# Fitting a minibinder to Galdieria replication factor A protein 3

The target, replication factor A protein 3 from Galdieria: MTTVSALPTEKAPFVNGSTIRQYVGKKVFIAGKVISLREGTLLVQTSDQQQLQIFGSRCTVGEGVPILCLVFVSPNGTATEIQTFPAGNNFDLNLYEEVSKFCNGPFASLF

The starting 76-residue minibinder: QEEEEAEEAVEELIESYENSDDNDEDYRELREQLIMQAKAMLKMYKKMKKKKKMPKEIKKLMKPFMKLILQILKNQ

Co-folded model of the target and the binder:
């Protein structure tokens, strides 16, 4: 059963652009750098160098800023923003990518 | 060594957040989700360490994961 747990206690896994579509209907973390923000639509270059559109964004940070987003995953490879943390240039996106790969492996159920 | 120091730091940070309700509303849900993930990882780590069956992937991941959690939670 990969659909929504719907319960507020379900943990949000750390995902990347390659794995986010596996989580349709769920809350996930995704990190990346801001490519653009236009009319509430945030375009992010993910930790694995893919592009993701995030709708309903209240984010105000500019291009190139590393961010960590909690999002709700949509069926078409996009997402809706729940909250976005401006992680800043000291945020290690390579570290995040390593974590996201683990969350996508045989231990995913632990997250 | 370094993993145990990071583990202890994460445990102390989680305890601090659970004992205090002075969280910033702008990131409350994101922070709560991060704490749930940190708790889940620590529980798994301790369970695997107790059984002395630590997959090398998890051992390689623990330090990066704890550092990631600390970077986010301390910056708020």
């Amino acid at each position: 059963m990969t659909t929504v747990s719907a319960l507020p206690t379900e943990k949000a896994p750390f995902v990347n652009g390659s794995t986010i579509r596996q989580y349709v209907g769920k809350k996930v973390f995704i990190a990346g750098k801001v490519i653009s923000l236009r009319e509430g639509t945030l375009l992010v270059q993910t930790s694995d160098q893919q592009q993701l559109q995030i709708f309903g964004s209240r984010c105000t940070v500019g291009e190139g800023v590393p961010i960590l987003c909690l999002v709700f995953v949509s069926p078409n490879g996009t997402a809706t923003e729940i909250q976005t943390f401006p992680a800043g240039n000291n945020f290690d996106l390579n570290l995040y990518e390593e974590v996201s790969k683990f969350c996508n492996g045989p231990f995913a159920s632990l997250f | 060594q370094e993993e145990e120091e990071a583990e202890e730091a994460v445990e102390e940070l989680i305890e601090s957040y659970e004992n205090s309700d002075d969280n910033d509303e702008d990131y409350r849900e994101l922070r709560e989700q991060l704490i749930m993930q940190a708790k889940a990882m620590l529980k798994m780590y301790k369970k695997m360490k107790k059984k002395k069956k630590m997959p090398k992937e998890i051992k390689k991941l623990m330090k990066p994961f704890m550092k990631l959690i600390l970077q986010i939670l301390k910056n708020q």

The site was largely hydrophobic. In the starting model, the binder's second helix crossed target Phe14, Phe29 and Leu68, with polar contacts around Lys11 and Gln83. Its third helix lay along target Leu95, Val99 and Phe102.

Every structure and binding effect here was computed, and none was measured. Each step mutated the best binder so far, called the reference.

## Step 1

The binder was altered by four mutations: arginine 28 to isoleucine, leucine 34 to methionine, proline 55 to arginine and isoleucine 58 to methionine. Its predicted grip loosened. Binder positions 55 and 58, at the start of the third helix, both lost target Phe107, a possible cause, although binder Met54 picked it up. Binder Met34 kept target Phe14 and Phe29 but lost Leu68.

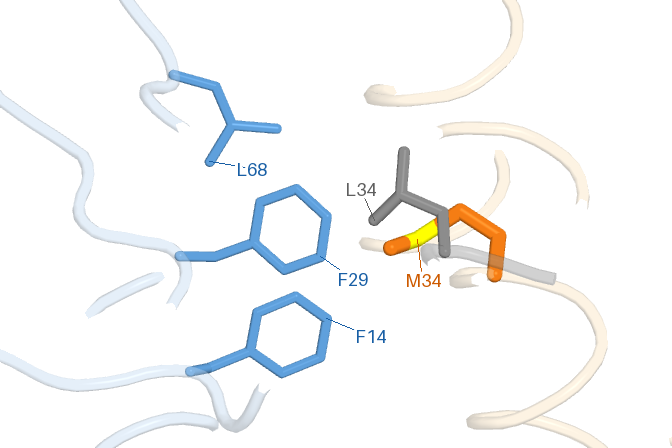
Leucine 34 to methionine beside target Phe14, Phe29 and Leu68, with the old side chain gray, the new one orange and the target blue. Each close-up shows one of several predicted models, with close polar atoms joined by dashes; the description keeps to bonds found in a majority of the models.

## Step 2

Glutamate 25 to tyrosine, tyrosine 27 to glutamine and alanine 40 to arginine left the binder less able to bind in the model. Binder Tyr27, in a loop, had covered target Thr84, Phe85 and Pro86. Glutamine lost Pro86 and hydrogen-bonded to the Thr84 backbone, perhaps a poor trade for a ring. Binder Arg40 brought like charge near target Lys11, and Tyr25's new backbone hydrogen bond to target Gln83 did not rescue the variant.

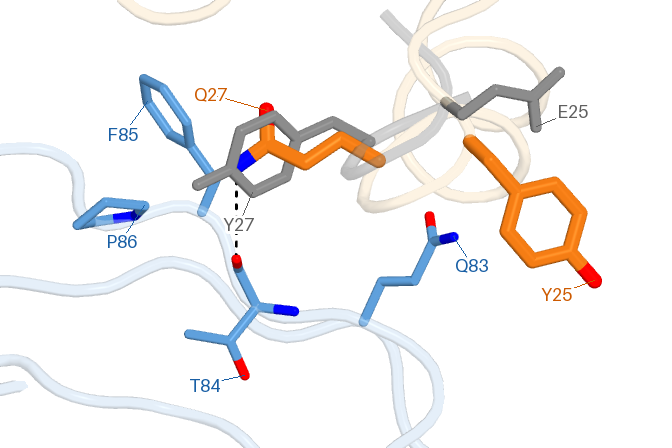
Tyrosine 27 to glutamine and glutamate 25 to tyrosine, with target Gln83, Thr84, Phe85 and Pro86.

## Step 3

With tyrosine 27 to valine, leucine 34 to tyrosine and leucine 68 to tyrosine, the binder was predicted to bind far less readily. It could not be placed reliably, so only the old contacts offered clues. Both leucines had faced hydrophobic surfaces, binder Leu68 meeting target Phe91, Leu95, Tyr96 and Val99. Burying tyrosine hydroxyls there may have been costly, as may losing the ring at binder position 27.

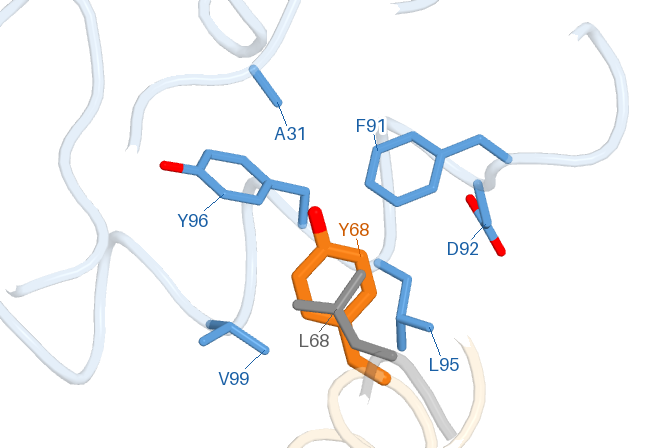
Leucine 68 to tyrosine, overlaid on the earlier pose, with target Phe91, Leu95, Tyr96 and Val99.

## Step 4

The variant with leucine 34 to phenylalanine, isoleucine 58 to valine and leucine 68 to methionine was expected to bind about as well as the reference. Binder Phe34 kept the leucine's partners, so a ring could fit there. Binder Met68 exchanged target Leu95 for Phe14, while Val58 lost target Phe107. These positions seemed to tolerate hydrophobic replacements, but the starting design remained the reference.

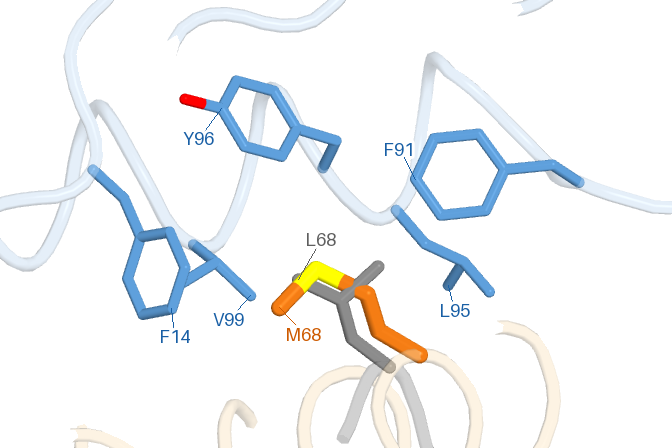
Leucine 68 to methionine among target Phe14, Phe91, Leu95, Tyr96 and Val99.

## Step 5

Mutating glutamate 29 to glutamine, glutamine 37 to tryptophan and lysine 67 to methionine left the modelled grip about as it was. Binder Trp37, in the second helix, reached target Cys103 and Phe111 and kept the hydrogen bond to the Ala12 backbone. Binder Gln29 gave up the salt bridge to target Lys27, and Met67 made no lasting contact. Gains and losses may have cancelled, and nothing was retained.

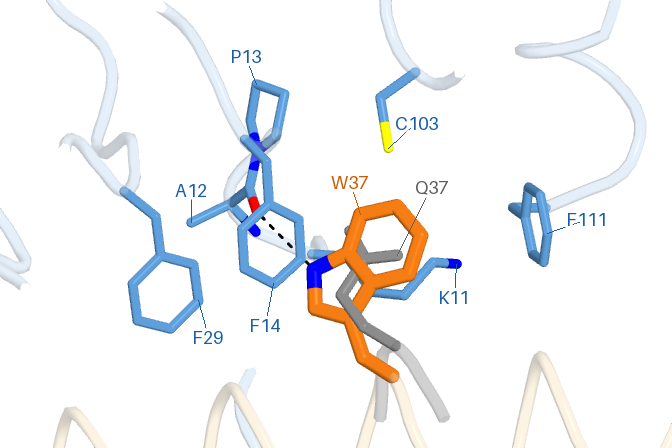
Glutamine 37 to tryptophan near target Lys11, Ala12, Phe14, Cys103 and Phe111.

## Step 6

Proline 55 to tyrosine, glutamate 57 to aspartate and phenylalanine 65 to methionine made a binder predicted to be less able to hold the target. Replacing binder Pro55 again cost its contact with target Phe107, though Asp57 now touched that ring. In the third helix, binder Met65 kept target Val99 and Phe111 but lost Phe14, possibly loosening the center of the interface.

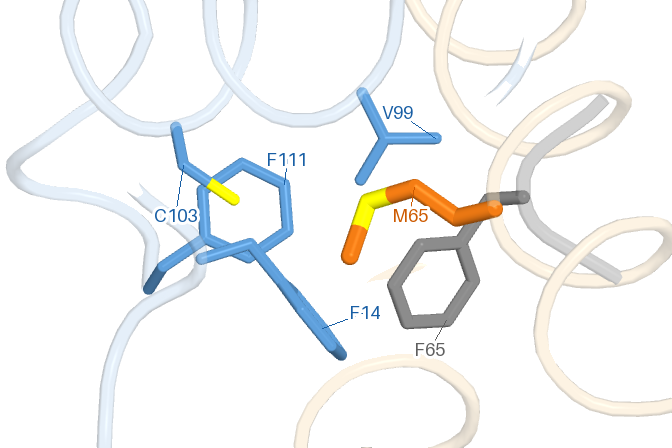
Phenylalanine 65 to methionine, with target Phe14, Val99, Cys103 and Phe111.

## Step 7

Carrying leucine 34 to methionine, methionine 36 to valine and asparagine 75 to alanine, the binder was computed to bind much as before. Binder Val36 still met target Lys11 and Ala75 still met target Phe85, so shorter side chains apparently sufficed. Binder Met34 again lost target Leu68, making it a less likely culprit in step 1. The reference stood.

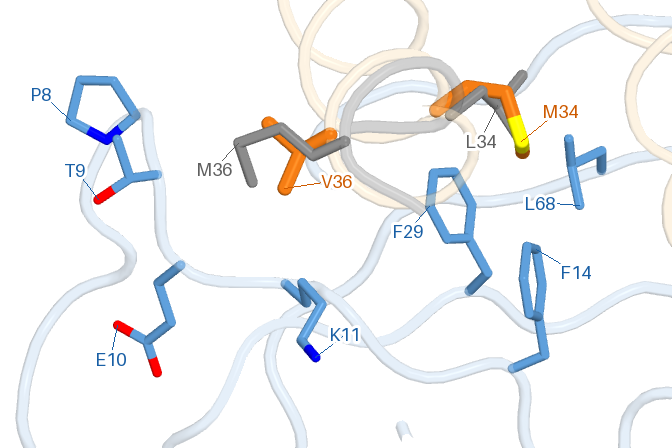
Leucine 34 to methionine and methionine 36 to valine, with target Lys11, Phe14, Phe29 and Leu68.

## Step 8

The glutamate 29 to serine, glutamate 57 to lysine and proline 64 to leucine variant was expected to bind more weakly than the reference. Binder Ser29 kept its backbone hydrogen bond to target Gln83 but lost Lys27, Leu70 and Ile82. Since the salt bridge had gone without net penalty in step 5, lost packing seemed the likelier problem. Binder Lys57 gained target Phe107, and Leu64 gained target Phe102.

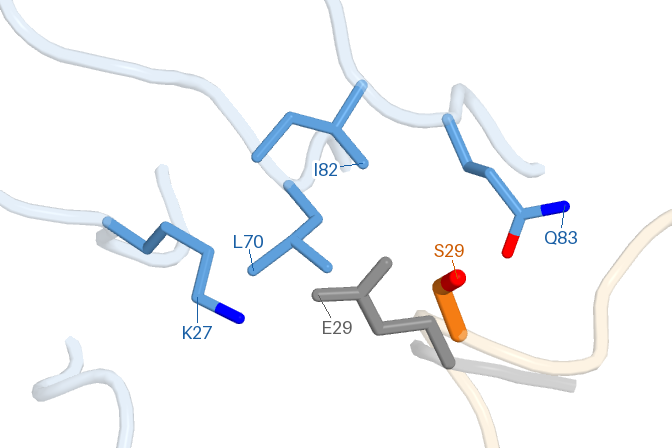
Glutamate 29 to serine near target Lys27, Leu70, Ile82 and Gln83.

## Step 9

The binder received glutamate 29 to lysine, leucine 34 to lysine, glutamate 57 to arginine and glutamine 76 to asparagine. Its predicted grip loosened greatly, and no trustworthy complex emerged. In the old arrangement, binder Lys34 would have buried a charge against target Phe14 and Phe29, and Lys29 would have faced target Lys27. Either could plausibly have disrupted docking.

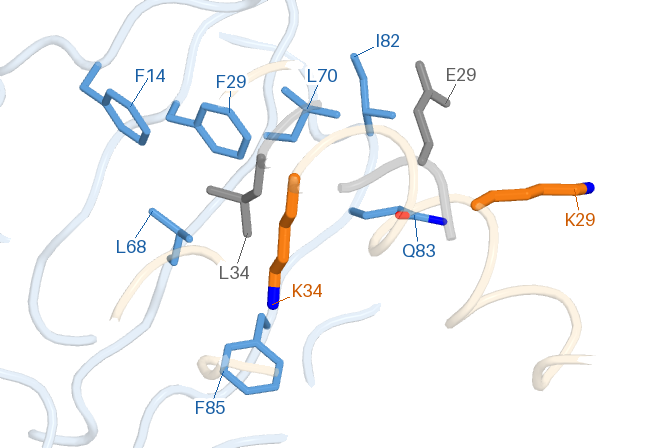
Glutamate 29 and leucine 34 to lysine, overlaid on the earlier pose, with target Phe14, Phe29, Leu70 and Gln83.

## Step 10

Arginine 28 to lysine, leucine 34 to methionine and glutamine 37 to asparagine left the binder better able to bind, by prediction, and this became the reference. Binder Asn37 kept the glutamine's packing on target Lys11 and Phe14 and its hydrogen bond to the Ala12 backbone. Binder Lys28 only grazed target Gln83, and Met34 behaved as before. The contacts did not explain the gain.

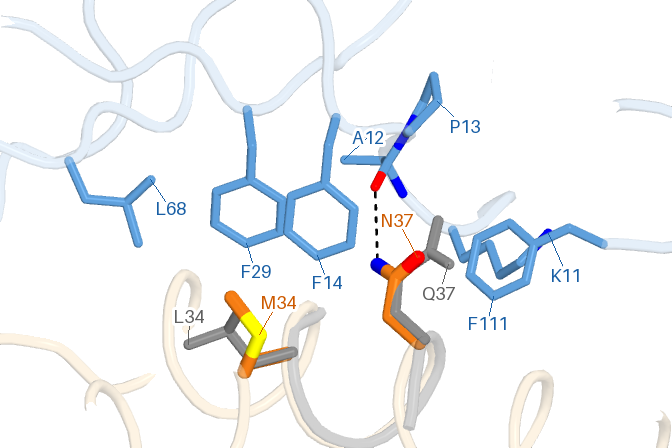
Glutamine 37 to asparagine and leucine 34 to methionine, with target Lys11, Ala12, Phe14 and Phe29.

## Step 11

With lysine 28 to methionine, leucine 30 to isoleucine and glutamine 76 to glycine, the binder bound less readily in the model. Binder Ile30, early in the second helix, traded target Leu68 for Leu70 and Thr84. The terminal Gly76 largely released target Phe85, and binder Asp26 lost its backbone hydrogen bond to target Gln83. These losses may have mattered, but no single mutation could be blamed.

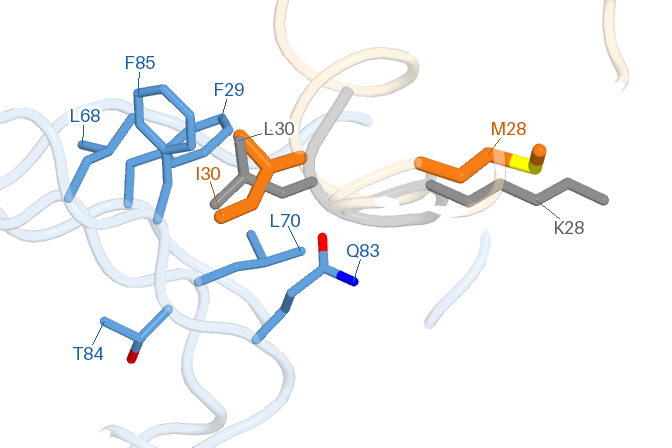
Leucine 30 to isoleucine and lysine 28 to methionine, with target Phe29, Leu68, Leu70, Gln83 and Phe85.

## Step 12

The methionine 36 to valine, leucine 61 to glycine and phenylalanine 65 to leucine variant was expected to bind more strongly than the reference, which it replaced. Binder Val36 moved from target Lys11 to Pro8 and Glu10. Binder Gly61 and Leu65 gave up target Val99 and most contact with Phe102, but Leu65 held Phe14 and Phe111. Binder Ile58 and Met62 now reached target Phe111, suggesting that smaller side chains let the third helix settle differently.

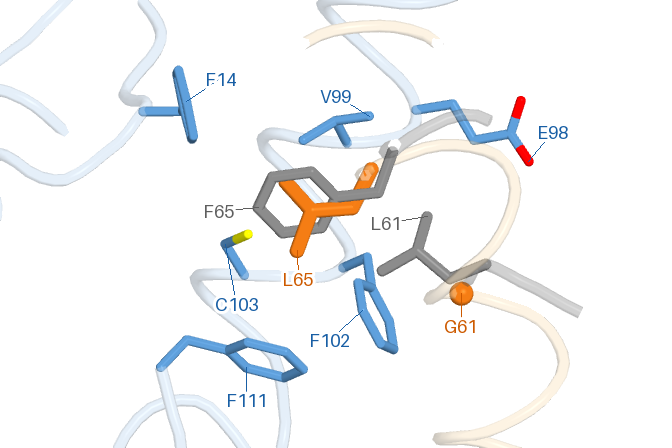
Phenylalanine 65 to leucine and leucine 61 to glycine, with target Phe14, Val99, Phe102 and Phe111.

## Step 13

Mutating glutamate 32 to aspartate, methionine 48 to leucine and proline 64 to alanine kept the predicted grip about the same. Binder Asp32 found target Leu7 and Pro8, Leu48 settled on target Leu110, and Ala64 kept target Glu98. Binder Ile58, however, lost target Phe102 and Phe111, perhaps offsetting the gains. The reference was unchanged.

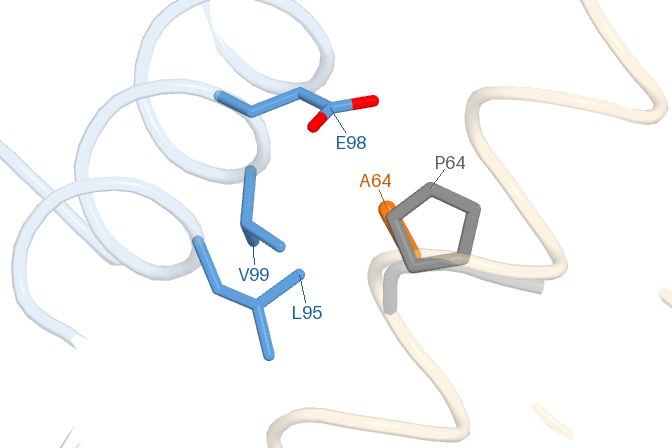
Proline 64 to alanine beside target Leu95, Glu98 and Val99.

## Step 14

Aspartate 26 to leucine, asparagine 37 to aspartate, lysine 67 to tryptophan and asparagine 75 to valine were predicted to leave the binder less able to bind. Binder Asp37 kept the hydrogen bond to target Ala12 but pressed a charge against Phe14 and Phe29, where shedding water would probably be costly. The other mutated residues found no new partners, and binder Leu68 lost target Leu95.

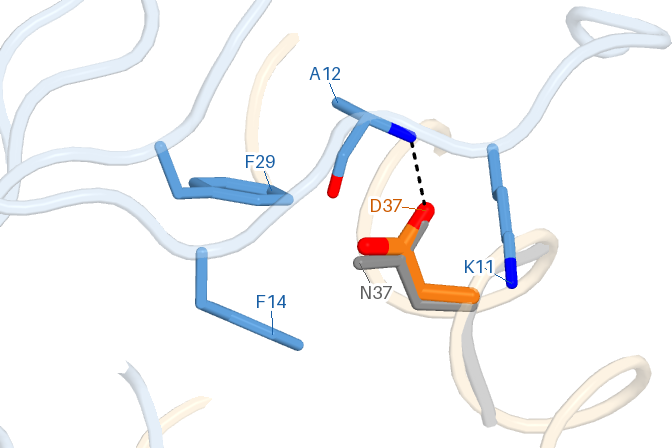
Asparagine 37 to aspartate, with target Lys11, Ala12, Phe14 and Phe29.

## Step 15

Given tyrosine 27 to glutamate, glutamine 33 to phenylalanine and glutamine 71 to aspartate, the binder was computed to bind less readily. Binder Phe33 packed more widely but could not keep the hydrogen bonds to target Lys27 and the Glu10 backbone. Binder Asp71 lost target Phe91 and the bond to the Asp92 backbone, while Glu27 retained only target Phe85. Extra packing apparently did not repay these losses.

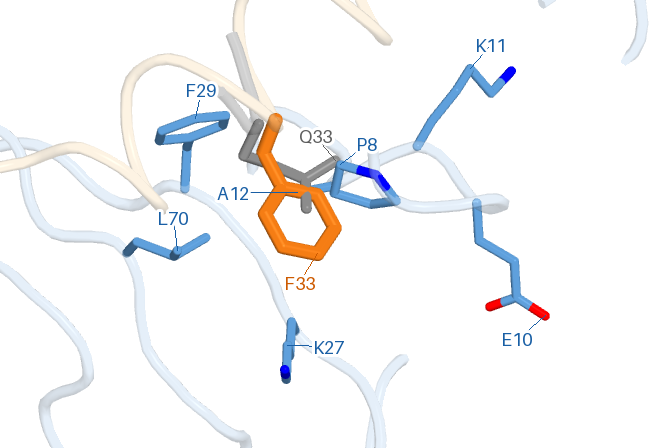
Glutamine 33 to phenylalanine among target Pro8, Glu10, Ala12, Lys27, Phe29 and Leu70.

## Step 16

The variant with glutamine 1 to serine, asparagine 23 to glutamate, leucine 30 to valine and glutamate 32 to aspartate was expected to bind more strongly than the reference, and was kept. Binder Val30 withdrew from target Phe29, Leu68 and Leu70 while holding Gln83 and Phe85. Binder Asp32 met target Leu7 and Pro8, as it had without net benefit in step 13. Binder Ser1 and Glu23 made no stable target contact, so the source of the gain remained uncertain.

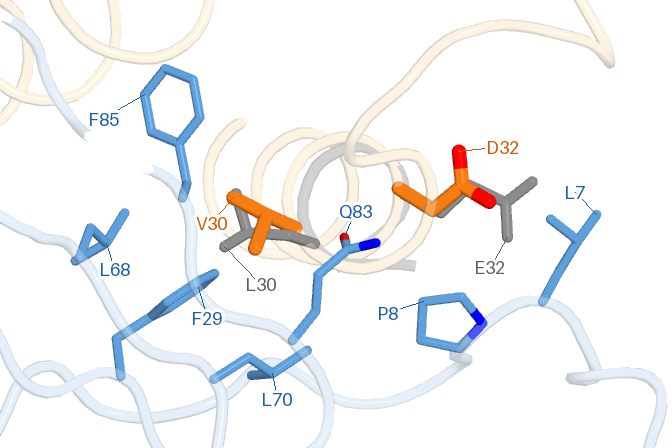
Leucine 30 to valine and glutamate 32 to aspartate, with target Leu7, Pro8, Phe29, Gln83 and Phe85.

## The best design

The best design combined the mutations of steps 10, 12 and 16: SEEEEAEEAVEELIESYENSDDEDEDYKEVRDQMIVNAKAMLKMYKKMKKKKKMPKEIKKGMKPLMKLILQILKNQ

Its interface was modelled with confidence, and it was predicted to bind far better than the starting design.

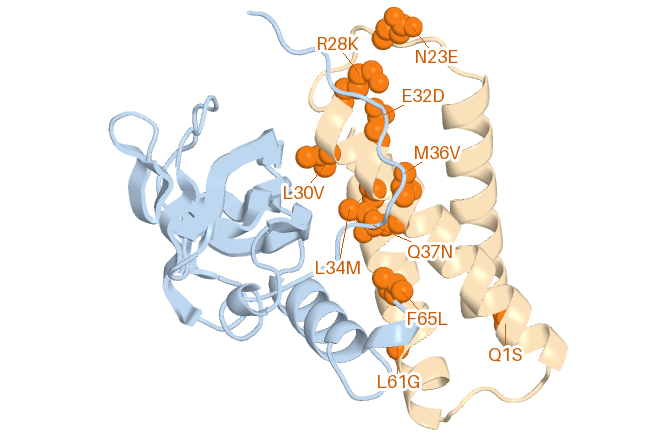
The final complex, with the target pale blue, the binder pale orange and side chains that differ from the start as orange spheres.

## What the target wants

The predictions favored a hydrophobic center, with binder Met34, Leu65 and Leu68 around target Phe14, and Ile58 and Met62 against target Phe102 and Phe111. More bulk was not required: the improved designs carried smaller residues at binder positions 30, 36, 37, 61 and 65, although no mutation was tested alone.

At the rim, they favored binder Tyr27 over target Thr84 to Pro86, Pro55 on target Phe107, and backbone hydrogen bonds from binder positions 28 to 30 to target Gln83. Neutral amides suited binder positions 33, 37 and 71, which bonded to the backbone of target Glu10, Ala12 and Asp92, respectively.

The predictions argued against replacing binder Tyr27 or Pro55, and against charge at binder positions 34 and 37. They also disfavored tyrosine at binder positions 34 and 68 together, and positive side chains facing target Lys11 or Lys27.